Editing an antibody Fv against cytochrome c

The target is cytochrome c from Pseudomonadota: MRLKTHFCTTALIALSASLLACQEPAEPEAPVPGRWYTATQASSGEGLFQAHCASCHGDRAQGLAEDWRKTDADGNYPPPPLNGSAHAWHHPMAVLQRTIVNGGAPVSGVMPGFGETLSEAEVRAVIAYFQSLWADETYARWQEINAR

The starting Fv, with heavy (HC) and light (LC) chains each numbered sequentially: VH: DVQLQESGPSLVKPSQTLSLTCSVTGDSLRNLAVSWIRKFPGNRLEYMGYVAAKNYTYYNPSLKSRISITRDTSKNQYYLDLNSVTTEDTATYYCANGGLYYWGQGTLVTVSA VL: DIVLTQSPATLSVTPGNSVSLSCRASQSIGDILHWYQQKSHESPRLLIKYASTLESGIPSRFRGRGRGTRFRLSINSVETEDFGMYFCQQRKLQPFTFGGGTKLEIK

The predicted pose of the binder on its target:
């Protein structure tokens, strides 16, 4: 095992203990540059998004209506894009999380809550996935909003 | 694993309502939406719509006011109602999960006098 | 609605040979194109998602490619279990639509 500082202290009987003492824990994955999330969070979030979100928001969070700003024949707004082309980037992380946990939508109010289905970490992974689809400019604007 | 199975009558008369049930077993809590798809004679597939949690629905505009998709979560059952059927509604009907990874076996419904 | 046109309608092949199936979309759908297989008396089975990603459990002899409006499904060294219908599906916009299918049959 190669340590970050390239040192291991060993002795005969203490060899096992010295090797364990010299072992570094696996390094945590670094966030994607300029983002809060890791690549692993975004990819696991893609799986969760496909299982729970994509039927309404589209496989790439693109929304499934030609114009998400128009109501359907019943007067309801369709589920909007979450890929940065609509309003999701206007909401700080806490609001995004609360909306997924409790349900409701900015435009329809009929989105189910996922608090009993997804853990807090899984909700963050879903957010990581659809934020990974945001252009860097959109993410930077969101980052300013989120910091307030 | 998720298993879906369609049930209902195999013969429906014109102008009547076609009513089918999709029964879901396995990890159904992880699949919040169920879709209906039909396959016409000649192998044309048509996506009909879905129902999701809180009874949120999408219906193919081609089926508009004739279609209703509902659910009963206590029974893990999902229902398709298609009103005012004609012989053009003869098809094999499938239910599937929202991602369309798991499909039922399909049930042939014939509409004829 | 987005129309998907599959060709050929029927493709006859001797097992061991390779084939390629075509799907063309009436407008750009990016990579949001999926491929299904349906054998006689079975329900559709997802083979490939997002134009090129093999679904878990699908043999590596299947390969998808394409983006925009033109997509292909290739099967290297066709096996007897591969005969049946193949459908493409777009999920870019509702309503989701399917191609008319390609029947792969033994020559």
């Amino acid at each position: 095992m190669r340590l970050k500082t390239h040192f291991c202290t060993t002795a005969l009987i203490a060899l096992s203990a010295s090797l364990l003492a010299c072992q570094e824990p696996a390094e945590p994955e670094a966030p994607v540059p300029g983002r809060w999330y890791t690549a692993t969070q975004a990819s696991s979030g893609e799986g969760l998004f496909q299982a729970h979100c994509a039927s309404c928001h589209g496989d790439r969070a693109q929304g499934l209506a030609e114009d998400w700003r128009k109501t359907d024949a019943d007067g309801n707004y369709p589920p909007p894009p979450l890929n940065g082309s609509a309003h999701a980037w206007h909401h700080p992380m806490a609001v995004l999380q609360r909306t997924i946990v409790n349900g409701g939508a900015p435009v329809s109010g009929v989105m189910p809550g996922f608090g009993e289905t997804l853990s807090e970490a899984e909700v963050r992974a879903v957010i990581a996935y659809f934020q990974s689809l945001w252009a860097d400019e959109t993410y930077a604007r969101w980052q300013e909003i989120n910091a307030r | 694993d998720v298993q879906l199975q369609e049930s209902g009558p195999s013969l429906v008369k014109p102008s009547q309502t076609l009513s089918l049930t999709c029964s879901v077993t396995g990890d159904s809590l992880r699949n919040l939406a169920v879709s209906w798809i039909r396959k016409f004679p000649g192998n044309r597939l048509e996506y009909m719509g879905y129902v999701a949690a809180k009874n949120y629905t999408y219906y193919n505009p081609s089926l508009k006011s004739r279609i209703s998709i509902t659910r009963d979560t206590s029974k893990n059952q999902y229902y398709l109602d298609l009103n005012s059927v004609t012989t053009e509604d003869t098809a094999t009907y499938y239910c599937a999960n929202g991602g369309l990874y798991y499909w039922g076996q399909g049930t042939l419904v014939t509409v004829s006098a | 609605d987005i129309v998907l046109t599959q060709s050929p309608a029927t493709l006859s092949v001797t097992p061991g040979n390779s084939v390629s199936l075509s799907c063309r979309a009436s407008q750009s759908i990016g990579d949001i194109l999926h491929w299904y297989q349906q054998k006689s008396h079975e329900s559709p089975r997802l083979l490939i998602k997002y134009a090129s990603t093999l679904e878990s459990g699908i043999p590596s002899r299947f390969r998808g490619r394409g983006r925009g409006t033109r997509f292909r499904l290739s099967i290297n060294s066709v096996e007897t279990e591969d005969f049946g219908m193949y459908f493409c599906q777009q999920r870019k916009l509702q309503p989701f639509t399917f191609g008319g299918g390609t029947k792969l049959e033994i020559k």

All structures and binding outcomes here are predictions, with no experiment behind them.

What does HC L32→P / HC G99→P / LC I32→Y do to the starting design? Computed binding goes up, and this candidate becomes the parent for further edits. The prolines replace residues with no lasting target contact: HC P99 rests against target Q50, and HC P32 grazes target A51 and H52. Nearby, HC A33 gains a backbone hydrogen bond to target A51, HC R30 a salt bridge to target E122, and HC A53 contact with target F114. LC Y32 keeps isoleucine's contacts with target R60 and Q62 but not D59. Proline may steady the loops, though the edits share the credit.

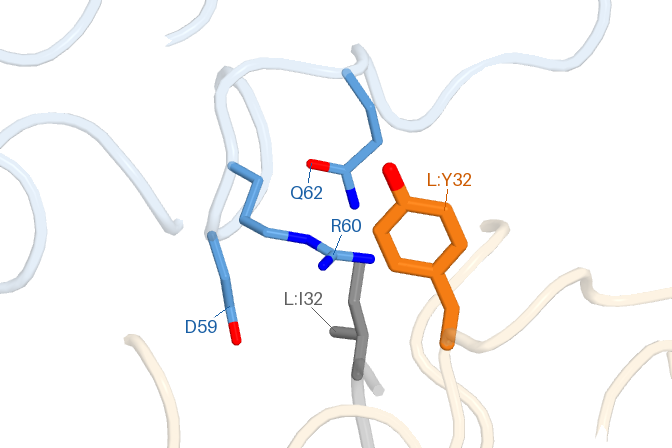
LC I32→Y, with the old side chain gray, the new one orange, and target D59, R60 and Q62 blue. In every panel, a dashed line is a polar contact in that particular model; the description keeps to bonds found in a majority of the models.

How does HC G98→F fare in CDR-H3? It is predicted to be tolerated, without benefit, so the parent stays. Glycine only brushes target S55, while phenylalanine lies against both A54 and S55. CDR-H2 loses contacts with target C56, V110 and P112, which may cancel the gain.

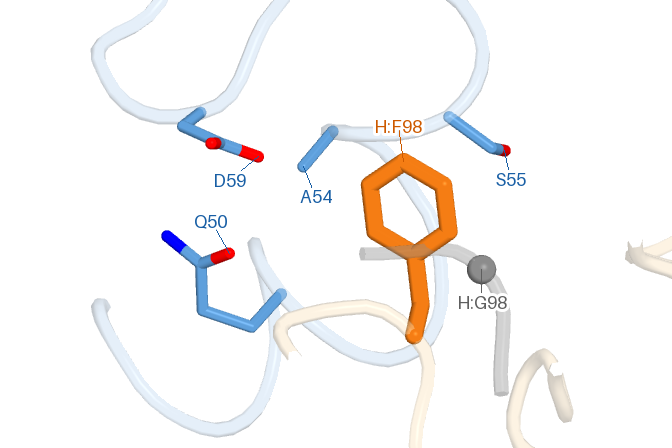
HC G98→F beside target Q50, A54, S55 and D59.

What if HC P32→L restores the original CDR-H1 residue? Predicted binding is weaker, and proline stays. Neither side chain makes much contact, but with leucine, HC A33 loses its bond to target A51 and HC A53 leaves target F114. Proline probably helps by shaping the backbone for its neighbours.

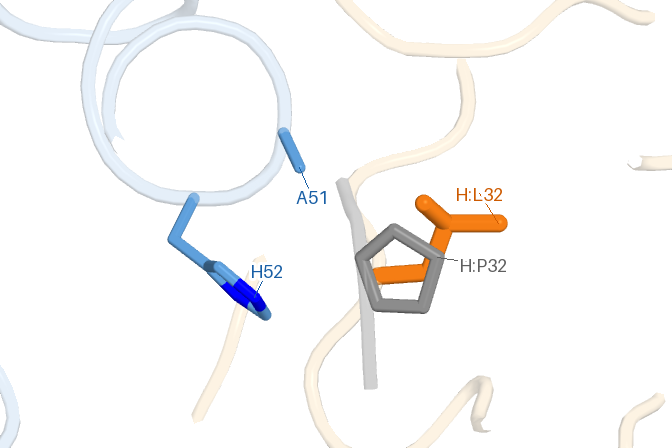
HC P32→L near target A51 and H52.

What comes of LC Y50→W in CDR-L2? The candidate is predicted to bind more tightly and becomes the parent. Both rings lie against target D59 and R60, but tryptophan adds a hydrogen bond to D59, as does HC Y101. HC Y50 loses a bond to the backbone of target S55. The broader indole may fit this charged patch better.

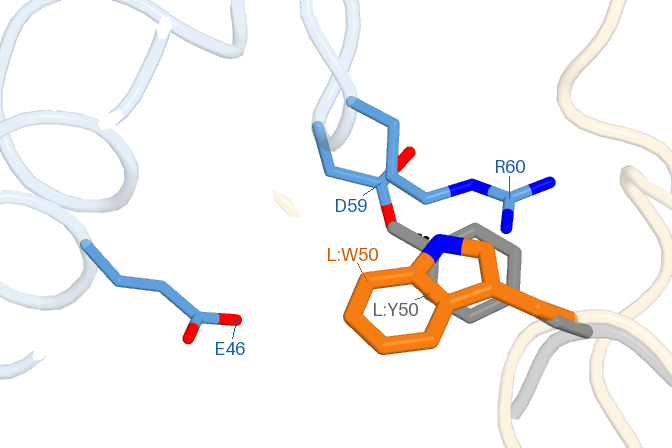
LC Y50→W with target E46, D59 and R60.

And LC R91→A, in CDR-L3? It outperforms the parent in silico and is carried forward. The salt bridge to target D59 disappears, the backbone hydrogen bond to target Q62 remains, and HC P99 gains contact with target A54. Since D59 already has several hydrogen-bond partners, fitting a bulky arginine beside them may cost more than its charge returns.

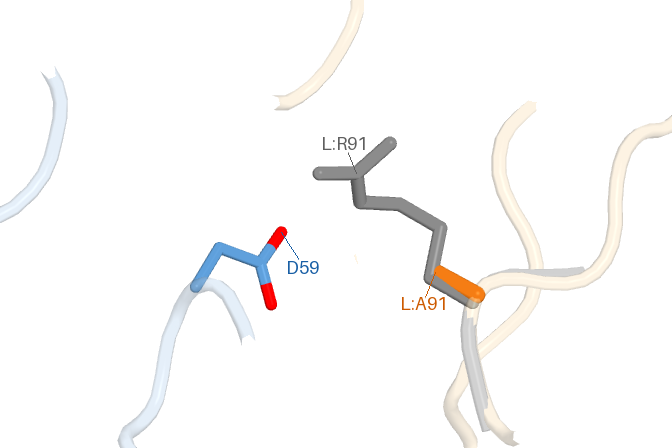
LC R91→A next to target D59.

What happens with HC A33→H in CDR-H1? Computed binding goes down, so alanine remains. Histidine keeps the backbone bond to target A51 and adds packing and hydrogen bonds with target H52 and S55, while HC A53 loses target F114. The added contacts may not repay the cost of accommodating a larger, polar ring.

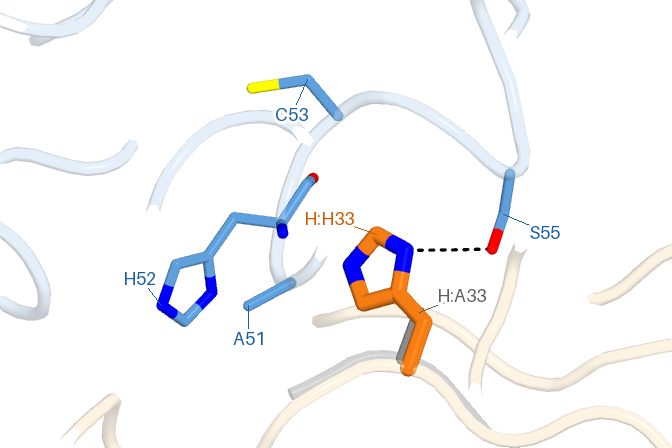
HC A33→H among target A51, H52, C53 and S55.

How does HC R30→H / HC Y50→N / HC K54→Y compare with the parent? It underperforms in silico and is dropped. HC H30 trades the salt bridge with target E122 for a hydrogen bond and contact with target T117. HC N50 only skims target S55, where tyrosine covers S55 and C56. HC Y54 meets target P112 as lysine does. The lost charge pair and aromatic packing are both plausible causes.

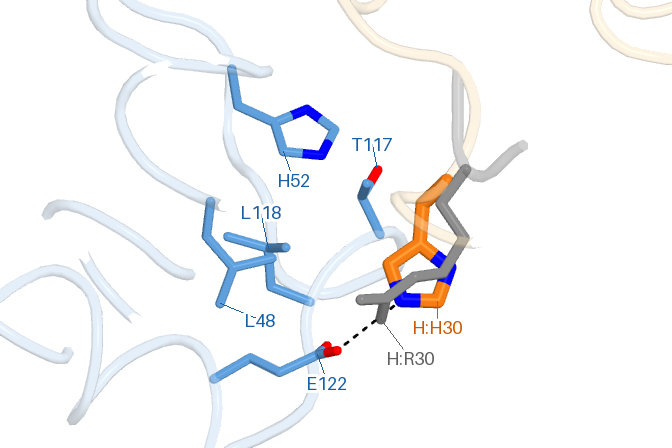
HC R30→H near target H52, T117 and E122.

What about HC R30→Q / LC A91→W / LC L93→K? Predicted binding is far weaker, and the parent stands. HC Q30 gives up the salt bridge to target E122. LC K93 forms one with target E66 but loses leucine's contact with target A65. LC W91 keeps the backbone bond to target Q62 and gains nothing for its bulk. Crowding there could contribute, but the three effects cannot be separated.

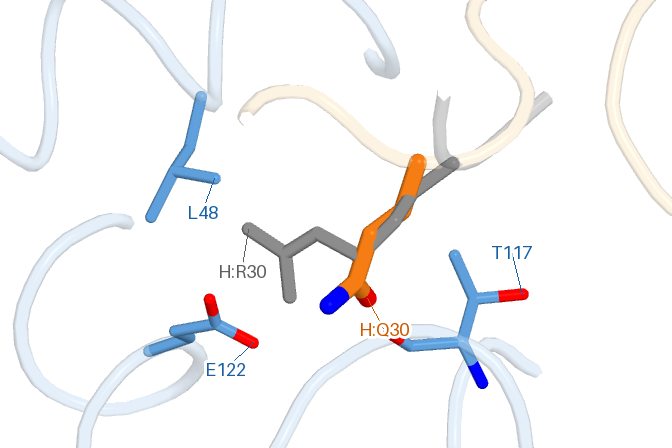
HC R30→Q with target L48, T117 and E122.

Does HC K54→A in CDR-H2 make a difference? Computed binding holds about level, and the edit is not kept. Lysine leans on target P112, which alanine scarcely reaches, so that contact seems to contribute little.

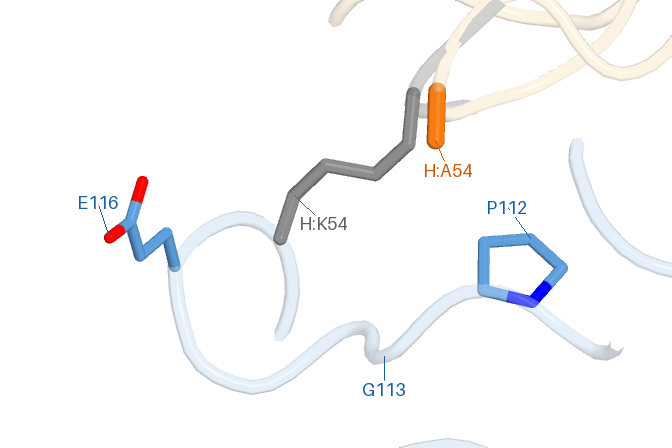
HC K54→A beside target P112, G113 and E116.

What if LC W50→Y brings tyrosine back? The candidate is predicted to bind more weakly, so tryptophan stays. Here tyrosine also hydrogen-bonds to target D59 and lies against D59 and R60. The contacts therefore do not explain the difference, though ring size may.

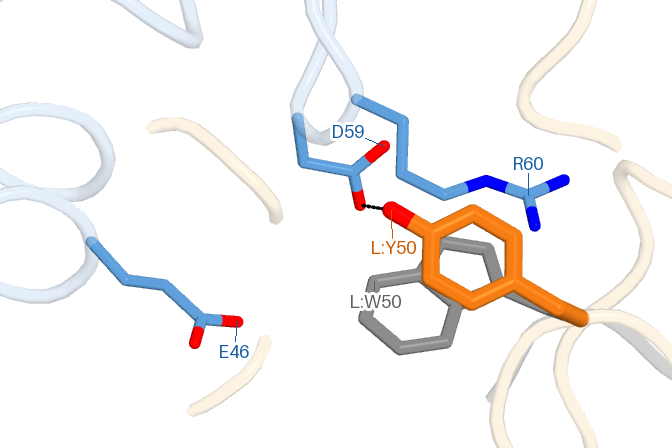
LC W50→Y facing target E46, D59 and R60.

What is the effect of HC Y50→I in CDR-H2? It is predicted to be severely damaging and is discarded. Isoleucine retains target S55 but loses C56, and HC P99 parts from target A54. A branched aliphatic side chain apparently cannot replace the reach and flat face of tyrosine.

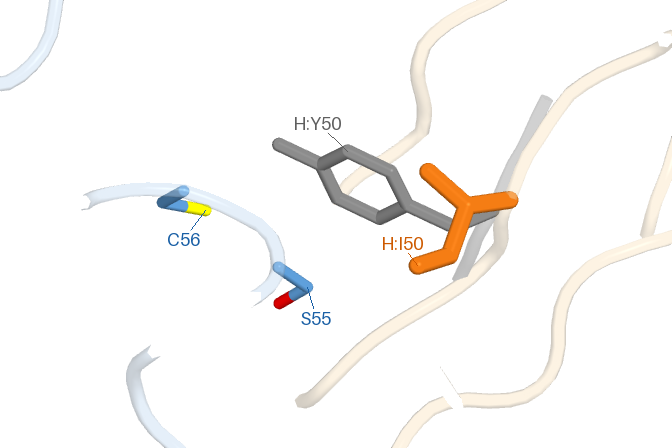
HC Y50→I against target S55 and C56.

Where does HC P99→G / LC Y32→S / LC A91→R lead? Computed binding falls steeply, and the parent is retained. HC G99 swaps packing against target Q50 and A54 for a backbone bond to Q50, while LC S32 loses hold of target R60 and Q62. LC R91 regains its salt bridge to target D59, but HC Y101 and LC H34 lose their hydrogen bonds to it. One charge pair seems poor compensation for these combined losses.

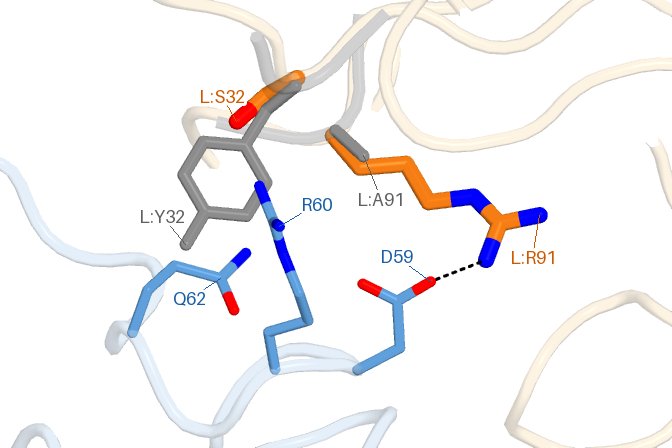
LC A91→R and LC Y32→S with target D59, R60 and Q62.

How does HC N31→S / HC Y56→H / LC F96→Y turn out? Predicted binding is much the same, leaving the parent in place. HC H56 keeps target V110 and P112, losing C56 but gaining a hydrogen bond to the V110 backbone, perhaps an even trade. HC S31 still only grazes target H52, and LC Y96 still meets target L64.

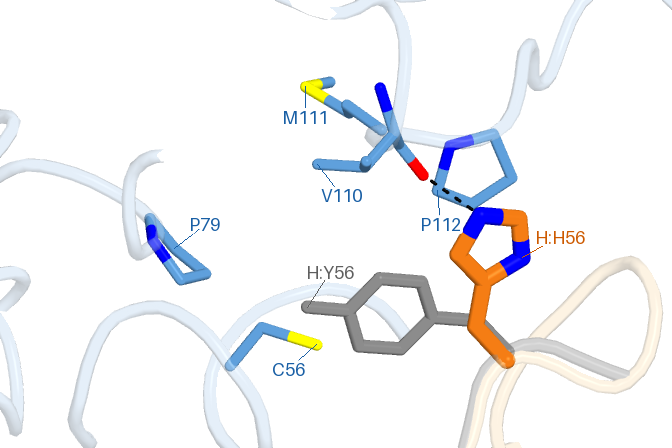
HC Y56→H near target C56, V110 and P112.

What follows from HC N31→G / HC K54→G / LC W50→Y? The candidate underperforms in silico and is set aside. HC G31 remains marginal to target H52, HC G54 nearly loses target P112, and LC Y50 keeps the contacts with target D59 and R60. The tyrosine edit lowers predicted binding on its own and may suffice here, though the glycines could also loosen their loops.

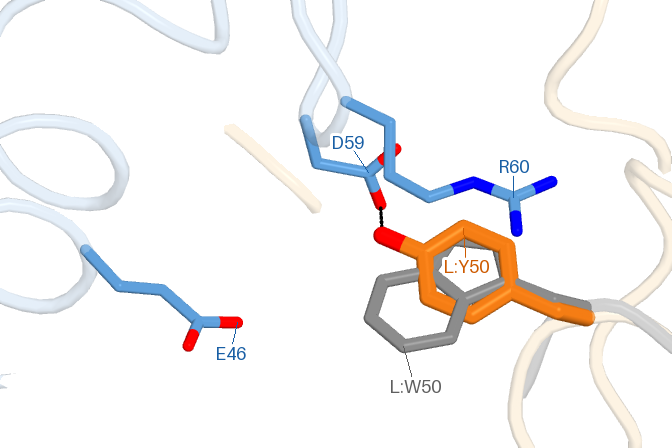
LC W50→Y alongside target E46, D59 and R60.

What does HC Y101→W / LC L93→F / LC F96→M change? The set is predicted to be tolerated but offers no gain and is not adopted. HC W101 preserves contact with target Q50 and the hydrogen bond to target D59. LC F93 still covers target A65 and E66, and LC M96 still meets target L64. Each replacement appears to do its predecessor's job.

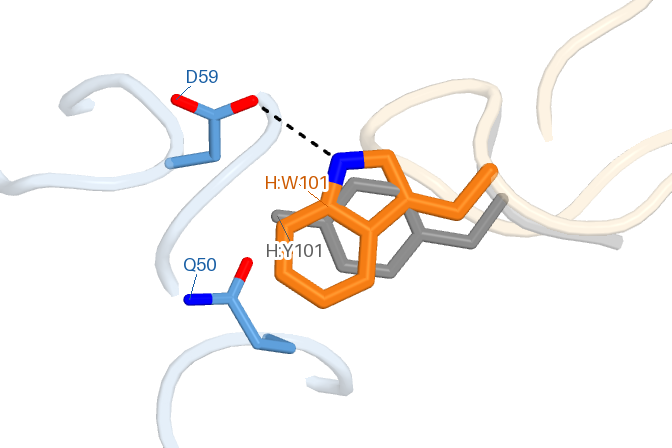
HC Y101→W beside target Q50 and D59.

The best design overall carries HC L32→P / HC G99→P / LC I32→Y / LC Y50→W / LC R91→A. Its interface is confidently modelled, and it is predicted to bind far more tightly than the start.

Its sequence is: VH: DVQLQESGPSLVKPSQTLSLTCSVTGDSLRNPAVSWIRKFPGNRLEYMGYVAAKNYTYYNPSLKSRISITRDTSKNQYYLDLNSVTTEDTATYYCANGPLYYWGQGTLVTVSA VL: DIVLTQSPATLSVTPGNSVSLSCRASQSIGDYLHWYQQKSHESPRLLIKWASTLESGIPSRFRGRGRGTRFRLSINSVETEDFGMYFCQQAKLQPFTFGGGTKLEIK

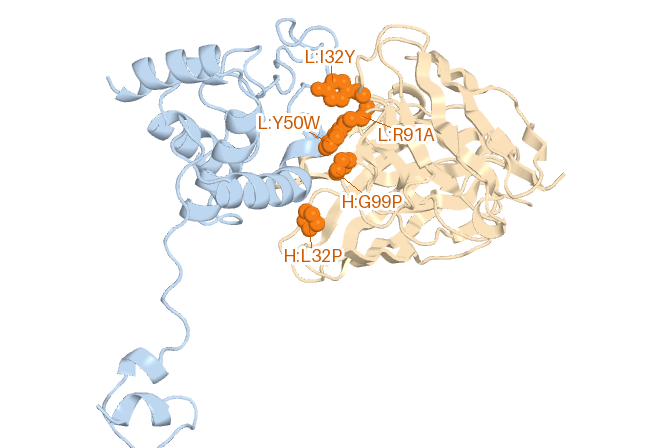
The final complex, with the target pale blue, the binder pale orange and side chains that differ from the start as orange spheres.

What does this target want from a binder? The predictions favor tyrosine at HC 50 across target S55 and C56, and tryptophan at LC 50 against target D59 and R60. Around D59, they favor hydrogen-bond donors such as LC H34 and HC Y101, with a small alanine at LC 91. Proline at HC 32 and alanine at HC 33 suit the backbone pairing with target A51. HC P99 on target Q50 and A54, LC Y32 on target R60 and Q62, and HC R30 opposite target E122 also look useful, although that evidence comes only from grouped edits.

HC 31, 54, 56, 98 and 101 and LC 93 and 96 accept some substitution. The predictions argue against losing the ring at HC 50, returning to leucine at HC 32 or tyrosine at LC 50, and adding bulk at HC 33 or LC 91, even when it brings a new hydrogen bond or salt bridge.